Side-chain changes in a minibinder against a Planctomycetota transcriptional repressor

An arginine projects from a helix of the target, a transcriptional repressor from Planctomycetota, offering a charged tip for salt bridges and a long stem for packing. The structures and binding changes described here were predicted by computation, not measured.

Target sequence: MSRSTQQRAAIRACLEAAPGPLLPEEVLAIAQRECATLGQATVYRTLAALELEGDVARVVAADGRARFERTQGHHHHFACRSCDRVFDVEGCRSSAAALTRGLPEGFVLEGHDVWLQGLCAGCAG

Starting binder, 89 residues: GKYTVDGNEVEIIDDDDDDDSPFYAARVTAPDGREYFVVANLRDRRLYASLYSIDGSAASIRRSVPYDGDDPTEAELLLAAARIVLAAR

Predicted complex (target, then binder):
């Protein structure tokens, strides 16, 4: 396995195990445990490459910082105001029909996002 | 090497050369000491540029623009990318 393939695999494994999208510095810290020679710039380059290929998706929270997660089906996010971590929120409970009823005549709904905000369990204590 | 873009110091990073990807990275230091990464890629005659705030002091920025020049060096591509995303900051 090439070094580039090993680095890519470590970064993918990190994202797949995470409970939500991660900042590049979080990816580096976690993935270095499996690939000790992994450098900061390599993480940024690899995330950019995986994003371009469609394997990784960019998530930008209210802080404006890009976080990254494995590409997956439609889901939402929860931002903890204390630790600044972002967590995946399972599924979508909203119907397109319900969301469309609020739109002006002639508008076409093509998607939506929901951001929840508050304290995670670790910070709520 | 070190370069300057709009008053920001730009230093090309070579972490280890086993990466066969055409993606390039540079560290950027602003006059006020804030640090960023710029990541650049040239694909299908478009320059893809991203700016990341290392210390969390600013939002991330992503841009893509047509690129009509000759095939650039790593430095030329990164400096072009830096100019675009630092201006959008």
């Amino acid at each position: 396995m090439s070094r580039s393939t090993q680095q890519r695999a470590a970064i993918r494994a990190c994202l797949e195990a995470a409970p939500g999208p991660l900042l590049p510095e979080e990816v580096l810290a976690i993935a270095q445990r499996e690939c000790a020679t992994l450098g900061q710039a390599t993480v940024y380059r690899t995330l950019a490459a995986l994003e371009l290929e469609g394997d990784v998706a960019r998530v930008v929270a209210a802080d404006g910082r890009a976080r990254f997660e494995r590409t997956q089906g439609h889901h939402h996010h929860f931002a903890c105001r204390s630790c600044d971590r972002v967590f995946d929120v399972e599924g979508c409970r909203s119907s397109a029909a319900a969301l469309t009823r609020g739109l002006p005549e002639g508008f076409v709904l093509e998607g939506h996002d929901v951001w929840l905000q508050g304290l995670c369990a670790g910070c709520a204590g | 090497g070190k370069y300057t873009v709009d008053g920001n110091e730009v230093e090309i990073i070579d972490d280890d050369d086993d990466d066969d990807s055409p993606f390039y990275a540079a560290r950027v230091t602003a006059p006020d000491g804030r640090e960023y990464f710029v990541v650049a890629n040239l694909r299908d005659r478009r320059l893809y540029a991203s700016l990341y705030s290392i210390d969390g002091s600013a939002a991330s920025i992503r841009r893509s623009v047509p690129y009509d020049g000759d095939d650039p060096t790593e430095a030329e591509l990164l400096l072009a990318a830096a100019r675009i995303v630092l201006a959008a900051r």

That arginine, Arg45, initially paired with binder Asp19 and lay against binder Phe23 and Ala25. The binder's sheet covered target Tyr44 and reached toward Arg58. Each trial changed the best binder so far, called the reference, and changes were carried forward only where stated.

In trial 1, Ser21→Leu, Tyr24→Pro and Tyr48→His undermined the predicted interaction. Among the original residues, only Tyr24 even grazed target Arg45. The variant could not be placed reliably on the target, leaving the loss unexplained.

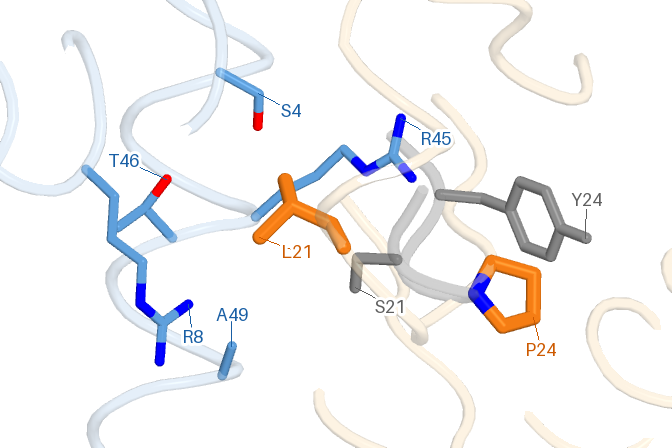
Ser21→Leu and Tyr24→Pro near target Arg45 and Ala49, with old side chains gray, new ones orange and target residues blue. Dashes in these pictures mark polar contacts in a single prediction; the description keeps to bonds found in a majority of the models.

Trial 2 combined Asp19→Asn, Phe23→Asn and Tyr24→Met, and the prediction was, in a word, worse. No dependable complex emerged. Removing the charge that paired with target Arg45 and the ring that covered Ala48, Ala49 and Leu52 was a plausible cause.

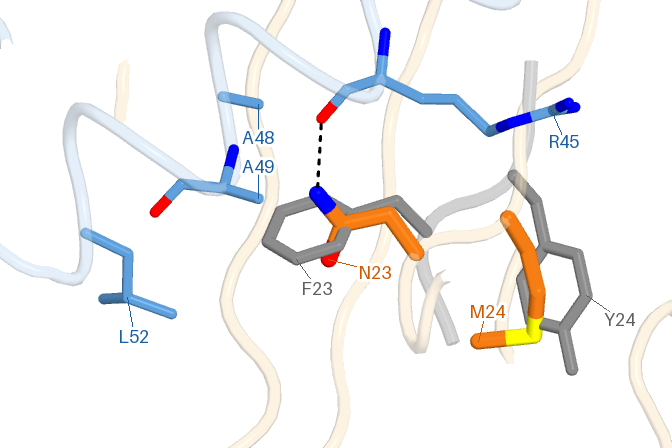
Phe23→Asn and Tyr24→Met beside target Arg45, Ala48, Ala49 and Leu52.

In trial 3, the Phe37→Met, Tyr52→Phe and Ala59→Gly variant far outperformed the reference in predicted binding. Met37 kept the contacts with target Gln40, Ala41 and Tyr44. Binder Phe52 stayed against target Tyr44 and Phe68 but, lacking a hydroxyl, packed against Arg58 instead of hydrogen bonding to it. Gly59 only skimmed target Gly64, while binder Asp15 and Ser21 newly engaged Arg45. Flexible or smaller side chains may have let the binder settle better, though none could be credited alone. All three changes were carried forward.

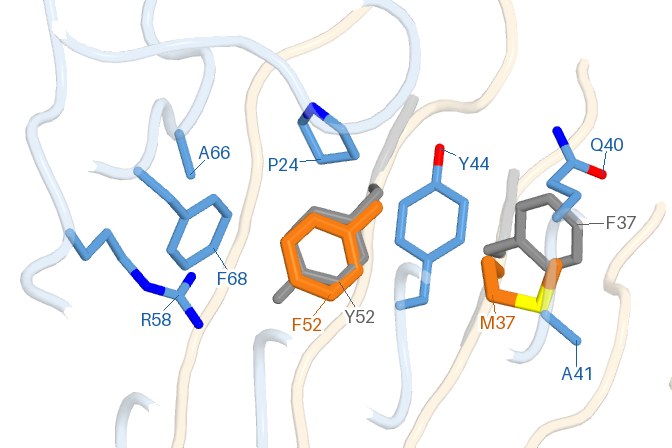
Tyr52→Phe and Phe37→Met with target Gln40, Ala41, Tyr44, Arg58 and Phe68.

With Tyr48→His, Ser50→Asn and Ile54→Leu in place in trial 4, the binder appeared to match the reference in the model. His48 still met target Leu52, and Asn50 preserved the hydrogen bond to target Arg58. Leu54 rested more fully on target Tyr44, without a net benefit.

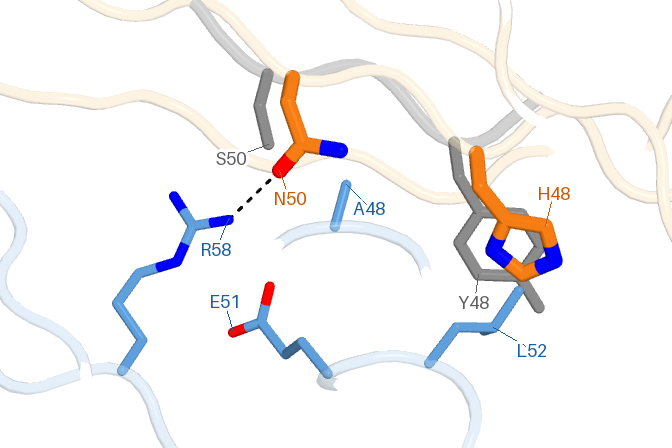
Ser50→Asn and Tyr48→His near target Leu52 and Arg58.

When Ser21→Leu, Tyr48→His and Ser50→Asn were made in trial 5, the binder was expected to bind about equally well. Leu21 exchanged serine's hydrogen bond to the target Arg45 backbone for nonpolar contact with Ala49, perhaps an even trade. The other two positions kept their partners.

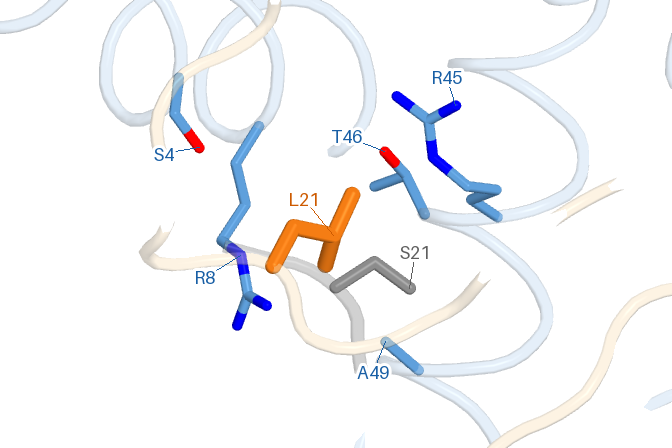
Ser21→Leu beside target Arg45, Thr46 and Ala49.

For Asp17→Ser, Asp19→Tyr and Phe23→Val in trial 6, the computed verdict was an impaired binder. The aspartates' salt bridges to target Arg3 and Arg45 disappeared, and valine reached only Arg45, leaving the rest of phenylalanine's patch. Lost charge pairing and lost coverage could both have contributed.

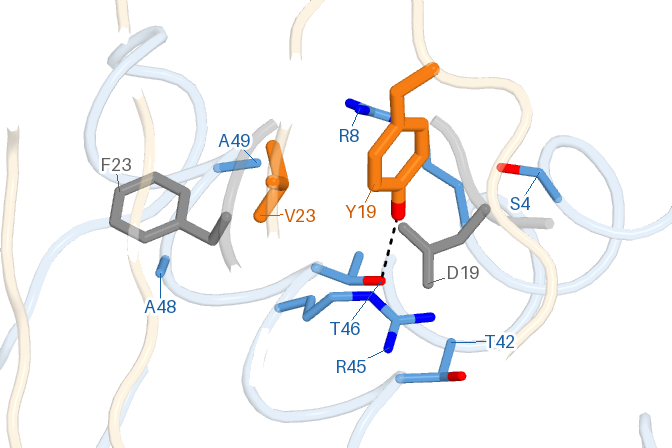
Phe23→Val and Asp19→Tyr near target Thr42, Arg45, Ala48 and Ala49.

In trial 7, Asp16→Ser, Asp20→Glu and Arg43→Glu severely undermined the modelled interaction. Glu20 lost aspartate's hydrogen bond to target Ser4, and Glu43 scarcely reached target Leu52, where arginine had packed. Binder Asp19 also lost its bridge to Arg45, suggesting that the binder's acidic loop had shifted.

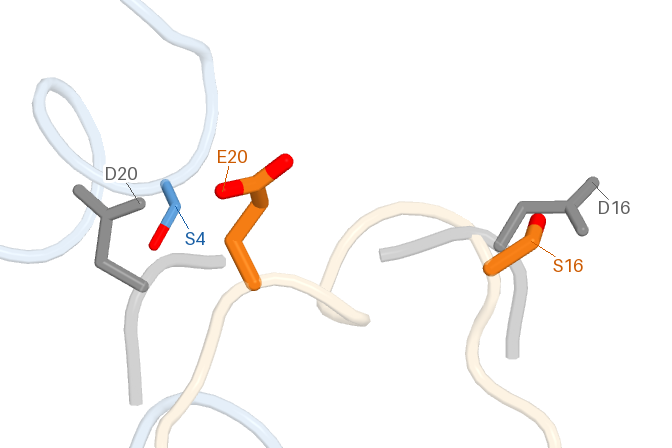
Asp20→Glu and Asp16→Ser near target Ser4, with the old binder overlaid on the new pose.

Trial 8 introduced Asp15→Glu, Asp18→Glu and Phe23→Leu, and predicted binding was, in short, much worse. Asp15 had paired with target Arg45 and Phe23 had covered the adjoining helix, but the variant gave no trustworthy arrangement for comparison. Since charge was conserved, side-chain length and shape probably mattered.

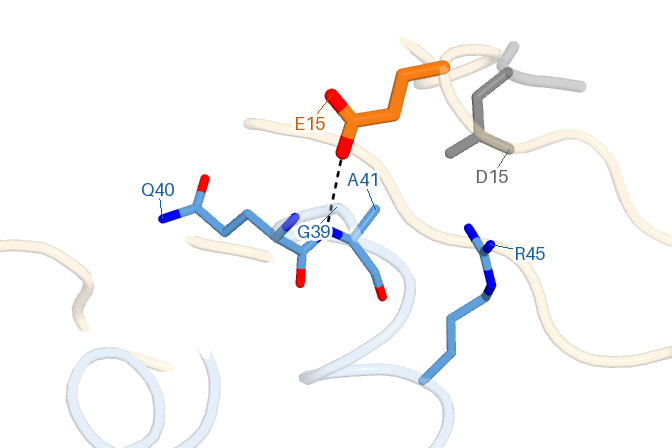
Asp15→Glu near target Gln40, Ala41 and Arg45.

In trial 9, computed binding of the Tyr24→Pro, Asn41→Ile and Tyr48→His variant paralleled the reference. Where asparagine had only brushed target Leu52, Ile41 lay across Ala48, Ala49 and Leu52. This hydrophobic gain may have offset the loss of the bonds from binder Asp19 and Ser21 to Arg45.

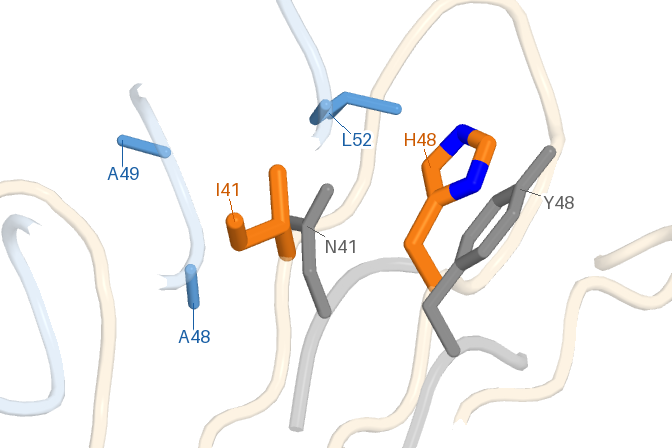
Asn41→Ile and Tyr48→His beside target Ala48, Ala49 and Leu52.

With Asp19→Leu, Met37→Phe and Arg43→Val in trial 10, the binder fell far below the reference in predicted affinity. Leu19 could not form the salt bridge to target Arg45, and the short Val43 hardly met target Leu52. Phe37 kept methionine's partners, so the contacts did not reveal its share of the loss.

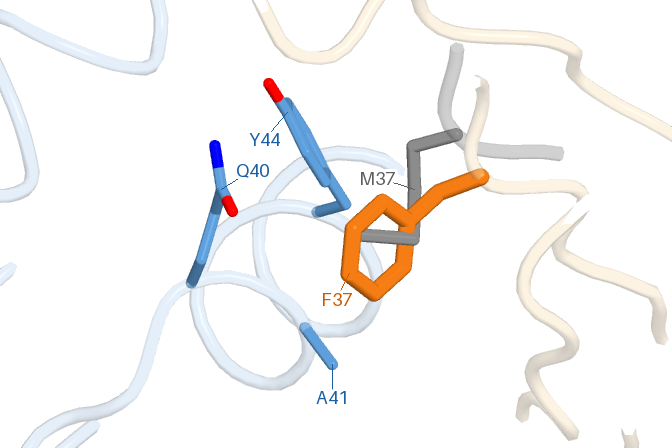
Met37→Phe with target Gln40, Ala41 and Tyr44.

Given Ile13→Val, Tyr48→His and Ser50→Asn in trial 11, the binder was predicted to bind about as well as before. The new residues retained their respective contacts with target Ala41, Leu52 and Arg58, consistent with similar side chains doing the same jobs.

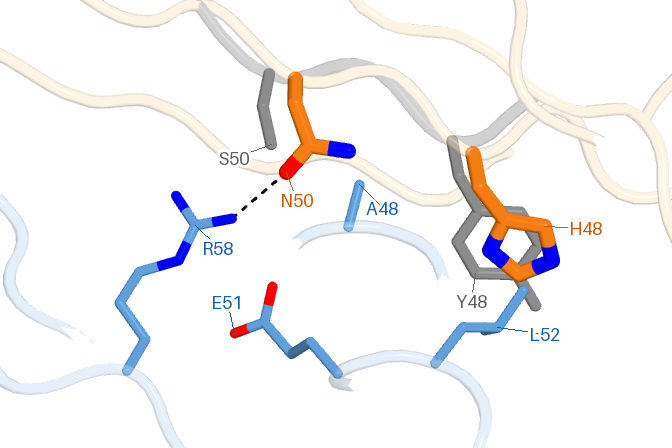
Ser50→Asn and Tyr48→His near target Glu51, Leu52 and Arg58.

The modelled verdict on Asp18→His, Phe23→Gln and Arg43→Gln in trial 12 was a greatly impaired binder. His18 gained contact with target Arg45, but Gln23 lost target Ala48 and Leu52, and Gln43 only grazed Leu52. Polar amides were probably poor cover for this nonpolar surface.

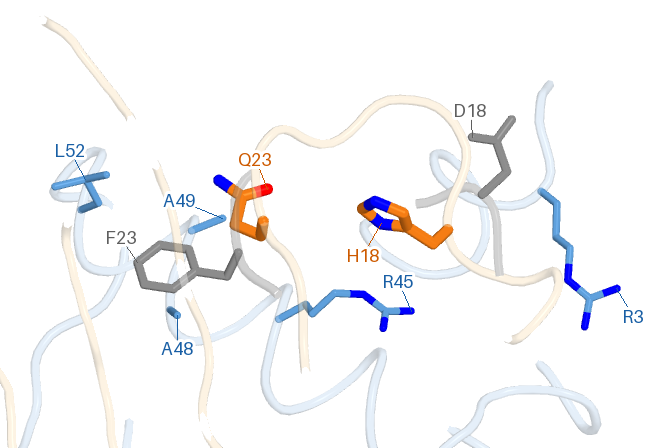
Phe23→Gln and Asp18→His near target Arg3, Arg45, Ala49 and Leu52.

In trial 13, Asp15→Glu, Tyr24→Gln and Gly56→Glu weakened the predicted interaction. Glu15 lost the salt bridge to target Arg45 despite keeping its charge, again suggesting that length mattered. The other two positions stayed peripheral, while binder Ser60 lost its hydrogen bonds to the target backbone at Gly64 and Ala66.

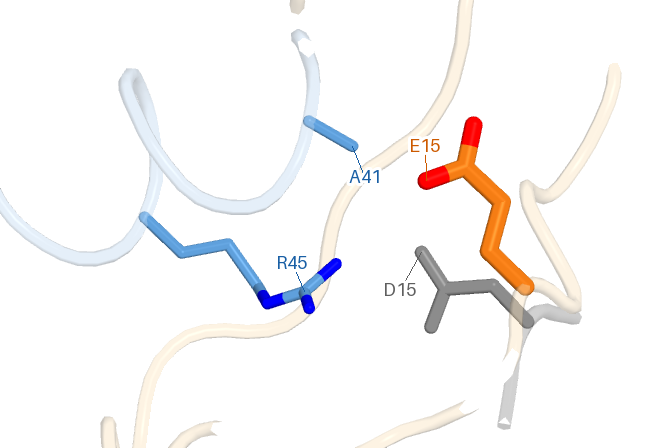
Asp15→Glu beside target Ala41 and Arg45.

Trial 14 made Asp20→His, Ile54→Gln and Arg62→Asn, and the prediction was, put briefly, far worse. Arg62 had formed a salt bridge with target Glu51 while lying near the like-charged Arg58. Asn62 hydrogen bonded to Arg58 but gave up the bridge and the packing, and His20 lost the hydrogen bond to target Ser4. These losses apparently outweighed any relief of repulsion.

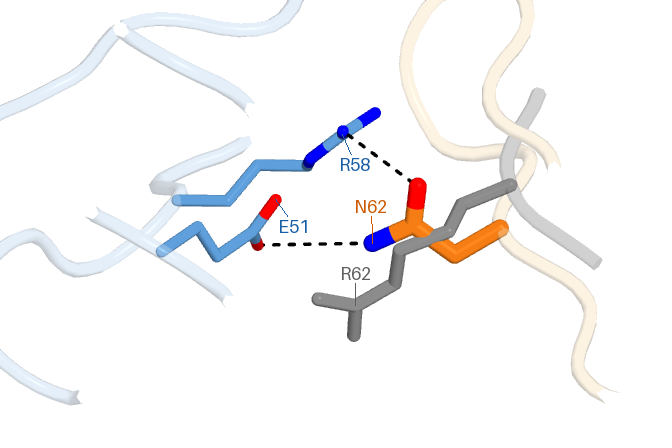
Arg62→Asn with target Glu51 and Arg58.

In trial 15, the Asp17→Glu, Asp19→Gln and Ala25→Met variant greatly underperformed the reference in computed binding, and its placement was uncertain. Asp17 had bonded to target Arg3, Gln7 and Thr42, while Asp19 and Ala25 had met Arg45. Disturbing that network or crowding the arginine might have been responsible.

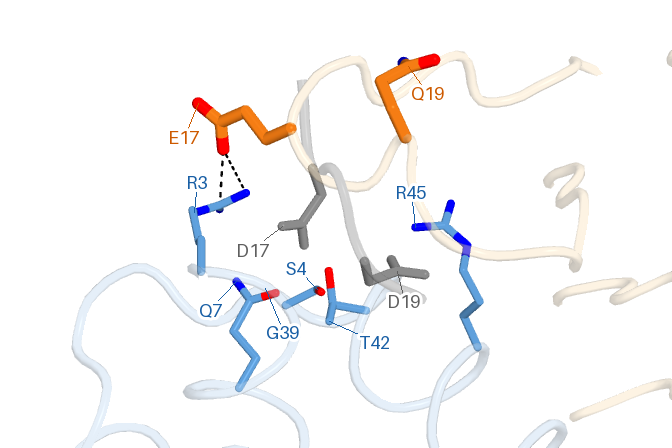
Asp17→Glu and Asp19→Gln near target Arg3, Gln7, Thr42 and Arg45.

With Ile54→Leu, Ser57→Gln and Ile84→Glu in trial 16, the binder was predicted to outbind the reference. Leu54 settled against target Tyr44, which isoleucine had only brushed, Gln57 grazed target Arg65, and Glu84 made no lasting contact. Binder Ala58 gained packing with target Gly64, and binder Ser60 switched its hydrogen bonding from the target backbone to Arg58. Leucine's branching may have suited Tyr44, but it had also appeared in the neutral trial 4, so the source of the gain remained unclear. This variant became the reference.

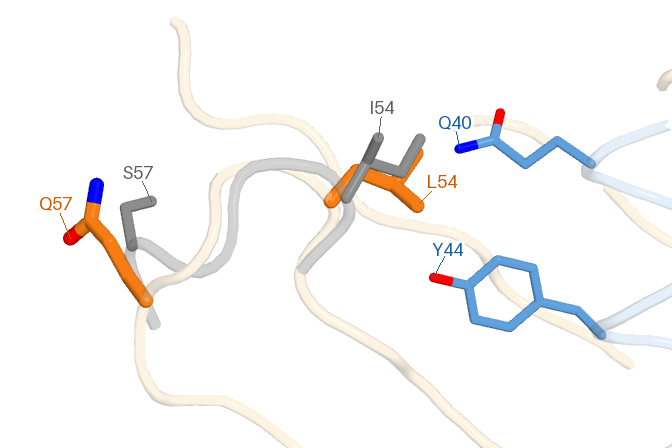
Ile54→Leu and Ser57→Gln with target Gln40 and Tyr44.

Once Asp20→Glu, Ala25→Asn and Ala58→Val were made in trial 17, the binder was expected to bind much worse. Asn25 added hydrogen bonds to target Ala41 and Arg45, but Glu20 left target Ser4, Val58 loosened from target Gly64, and binder Ser21 released Arg45. The new bonds apparently failed to repay the disruption.

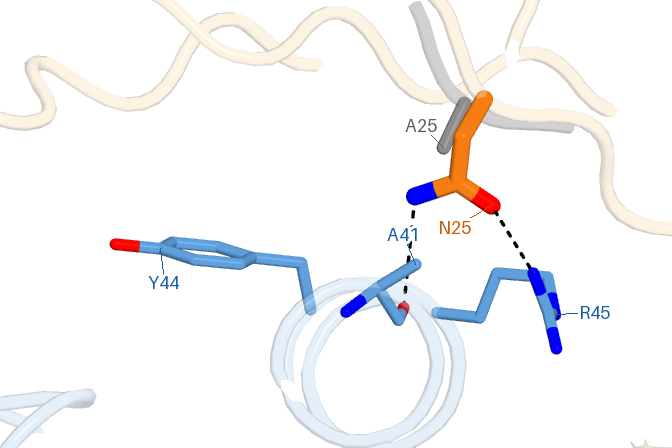
Ala25→Asn beside target Ala41, Tyr44 and Arg45.

For Phe23→Ala, Asn41→Ile and Tyr48→His in trial 18, the predicted verdict was a roughly equivalent binder. Ala23 touched only target Arg45, but Ile41 covered Ala48, Ala49 and Leu52, the very residues the ring had vacated. This suggested that another position could supply the hydrophobic cover.

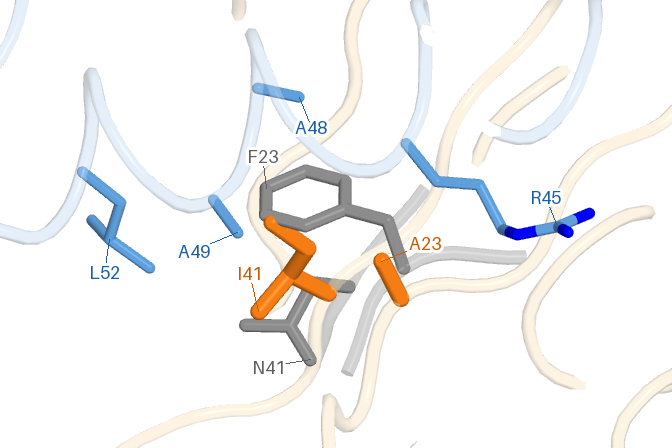
Phe23→Ala and Asn41→Ile with target Arg45, Ala48, Ala49 and Leu52.

In trial 19, Ala25→Val, Arg27→Thr and Ser60→Asp sharply undermined the computed interaction. Val25 added contact with target Ala41, but Thr27 and Asp60 lost their predecessors' hydrogen bonds to target Gln40 and Arg58. Binder Ser21 again released Arg45, possibly because of extra bulk at position 25.

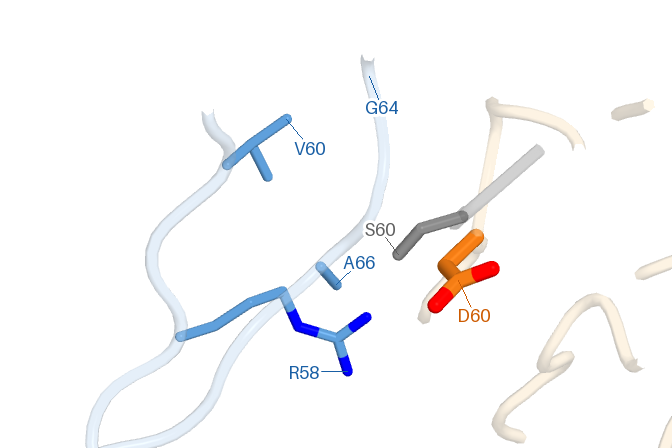
Ser60→Asp near target Arg58, Gly64 and Ala66.

The best design came from trial 16 and carried Phe37→Met, Tyr52→Phe, Ile54→Leu, Ser57→Gln, Ala59→Gly and Ile84→Glu. It was predicted to bind far better than the starting binder, with a confidently modelled interface.

Final sequence: GKYTVDGNEVEIIDDDDDDDSPFYAARVTAPDGREYMVVANLRDRRLYASLFSLDGQAGSIRRSVPYDGDDPTEAELLLAAAREVLAAR

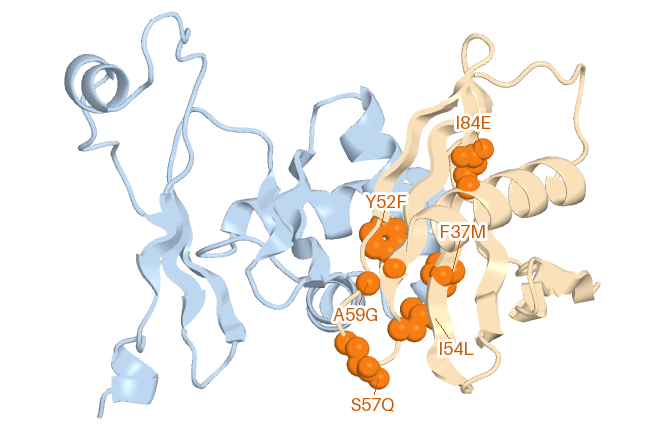
The final complex, with the target pale blue, the binder pale orange and side chains that differ from the start as orange spheres.

Because changes came in groups, preferences at single positions remained inferences. The predictions favored short acidic side chains in the binder loop, with Asp15 and Asp19 at target Arg45, Asp17 at Arg3 and Asp20 at Ser4, along with a small Ala25 against Arg45. Target Ala48, Ala49 and Leu52 called for nonpolar cover from binder Phe23 or possibly Ile41, with binder Arg43 also resting on Leu52. Around target Tyr44, the favored binder residues were the hydrophobic Met37, Phe52 and Leu54. Binder Arg27 and Arg62 supplied polar partners for target Gln40 and Glu51, and binder Ser50 and Ser60 for Arg58.

The predictions tolerated Val13, His48 and Asn50 in the binder. They argued against lengthening or neutralizing the loop aspartates, enlarging Ala25, replacing the interface arginines, or removing Phe23 without covering its patch another way.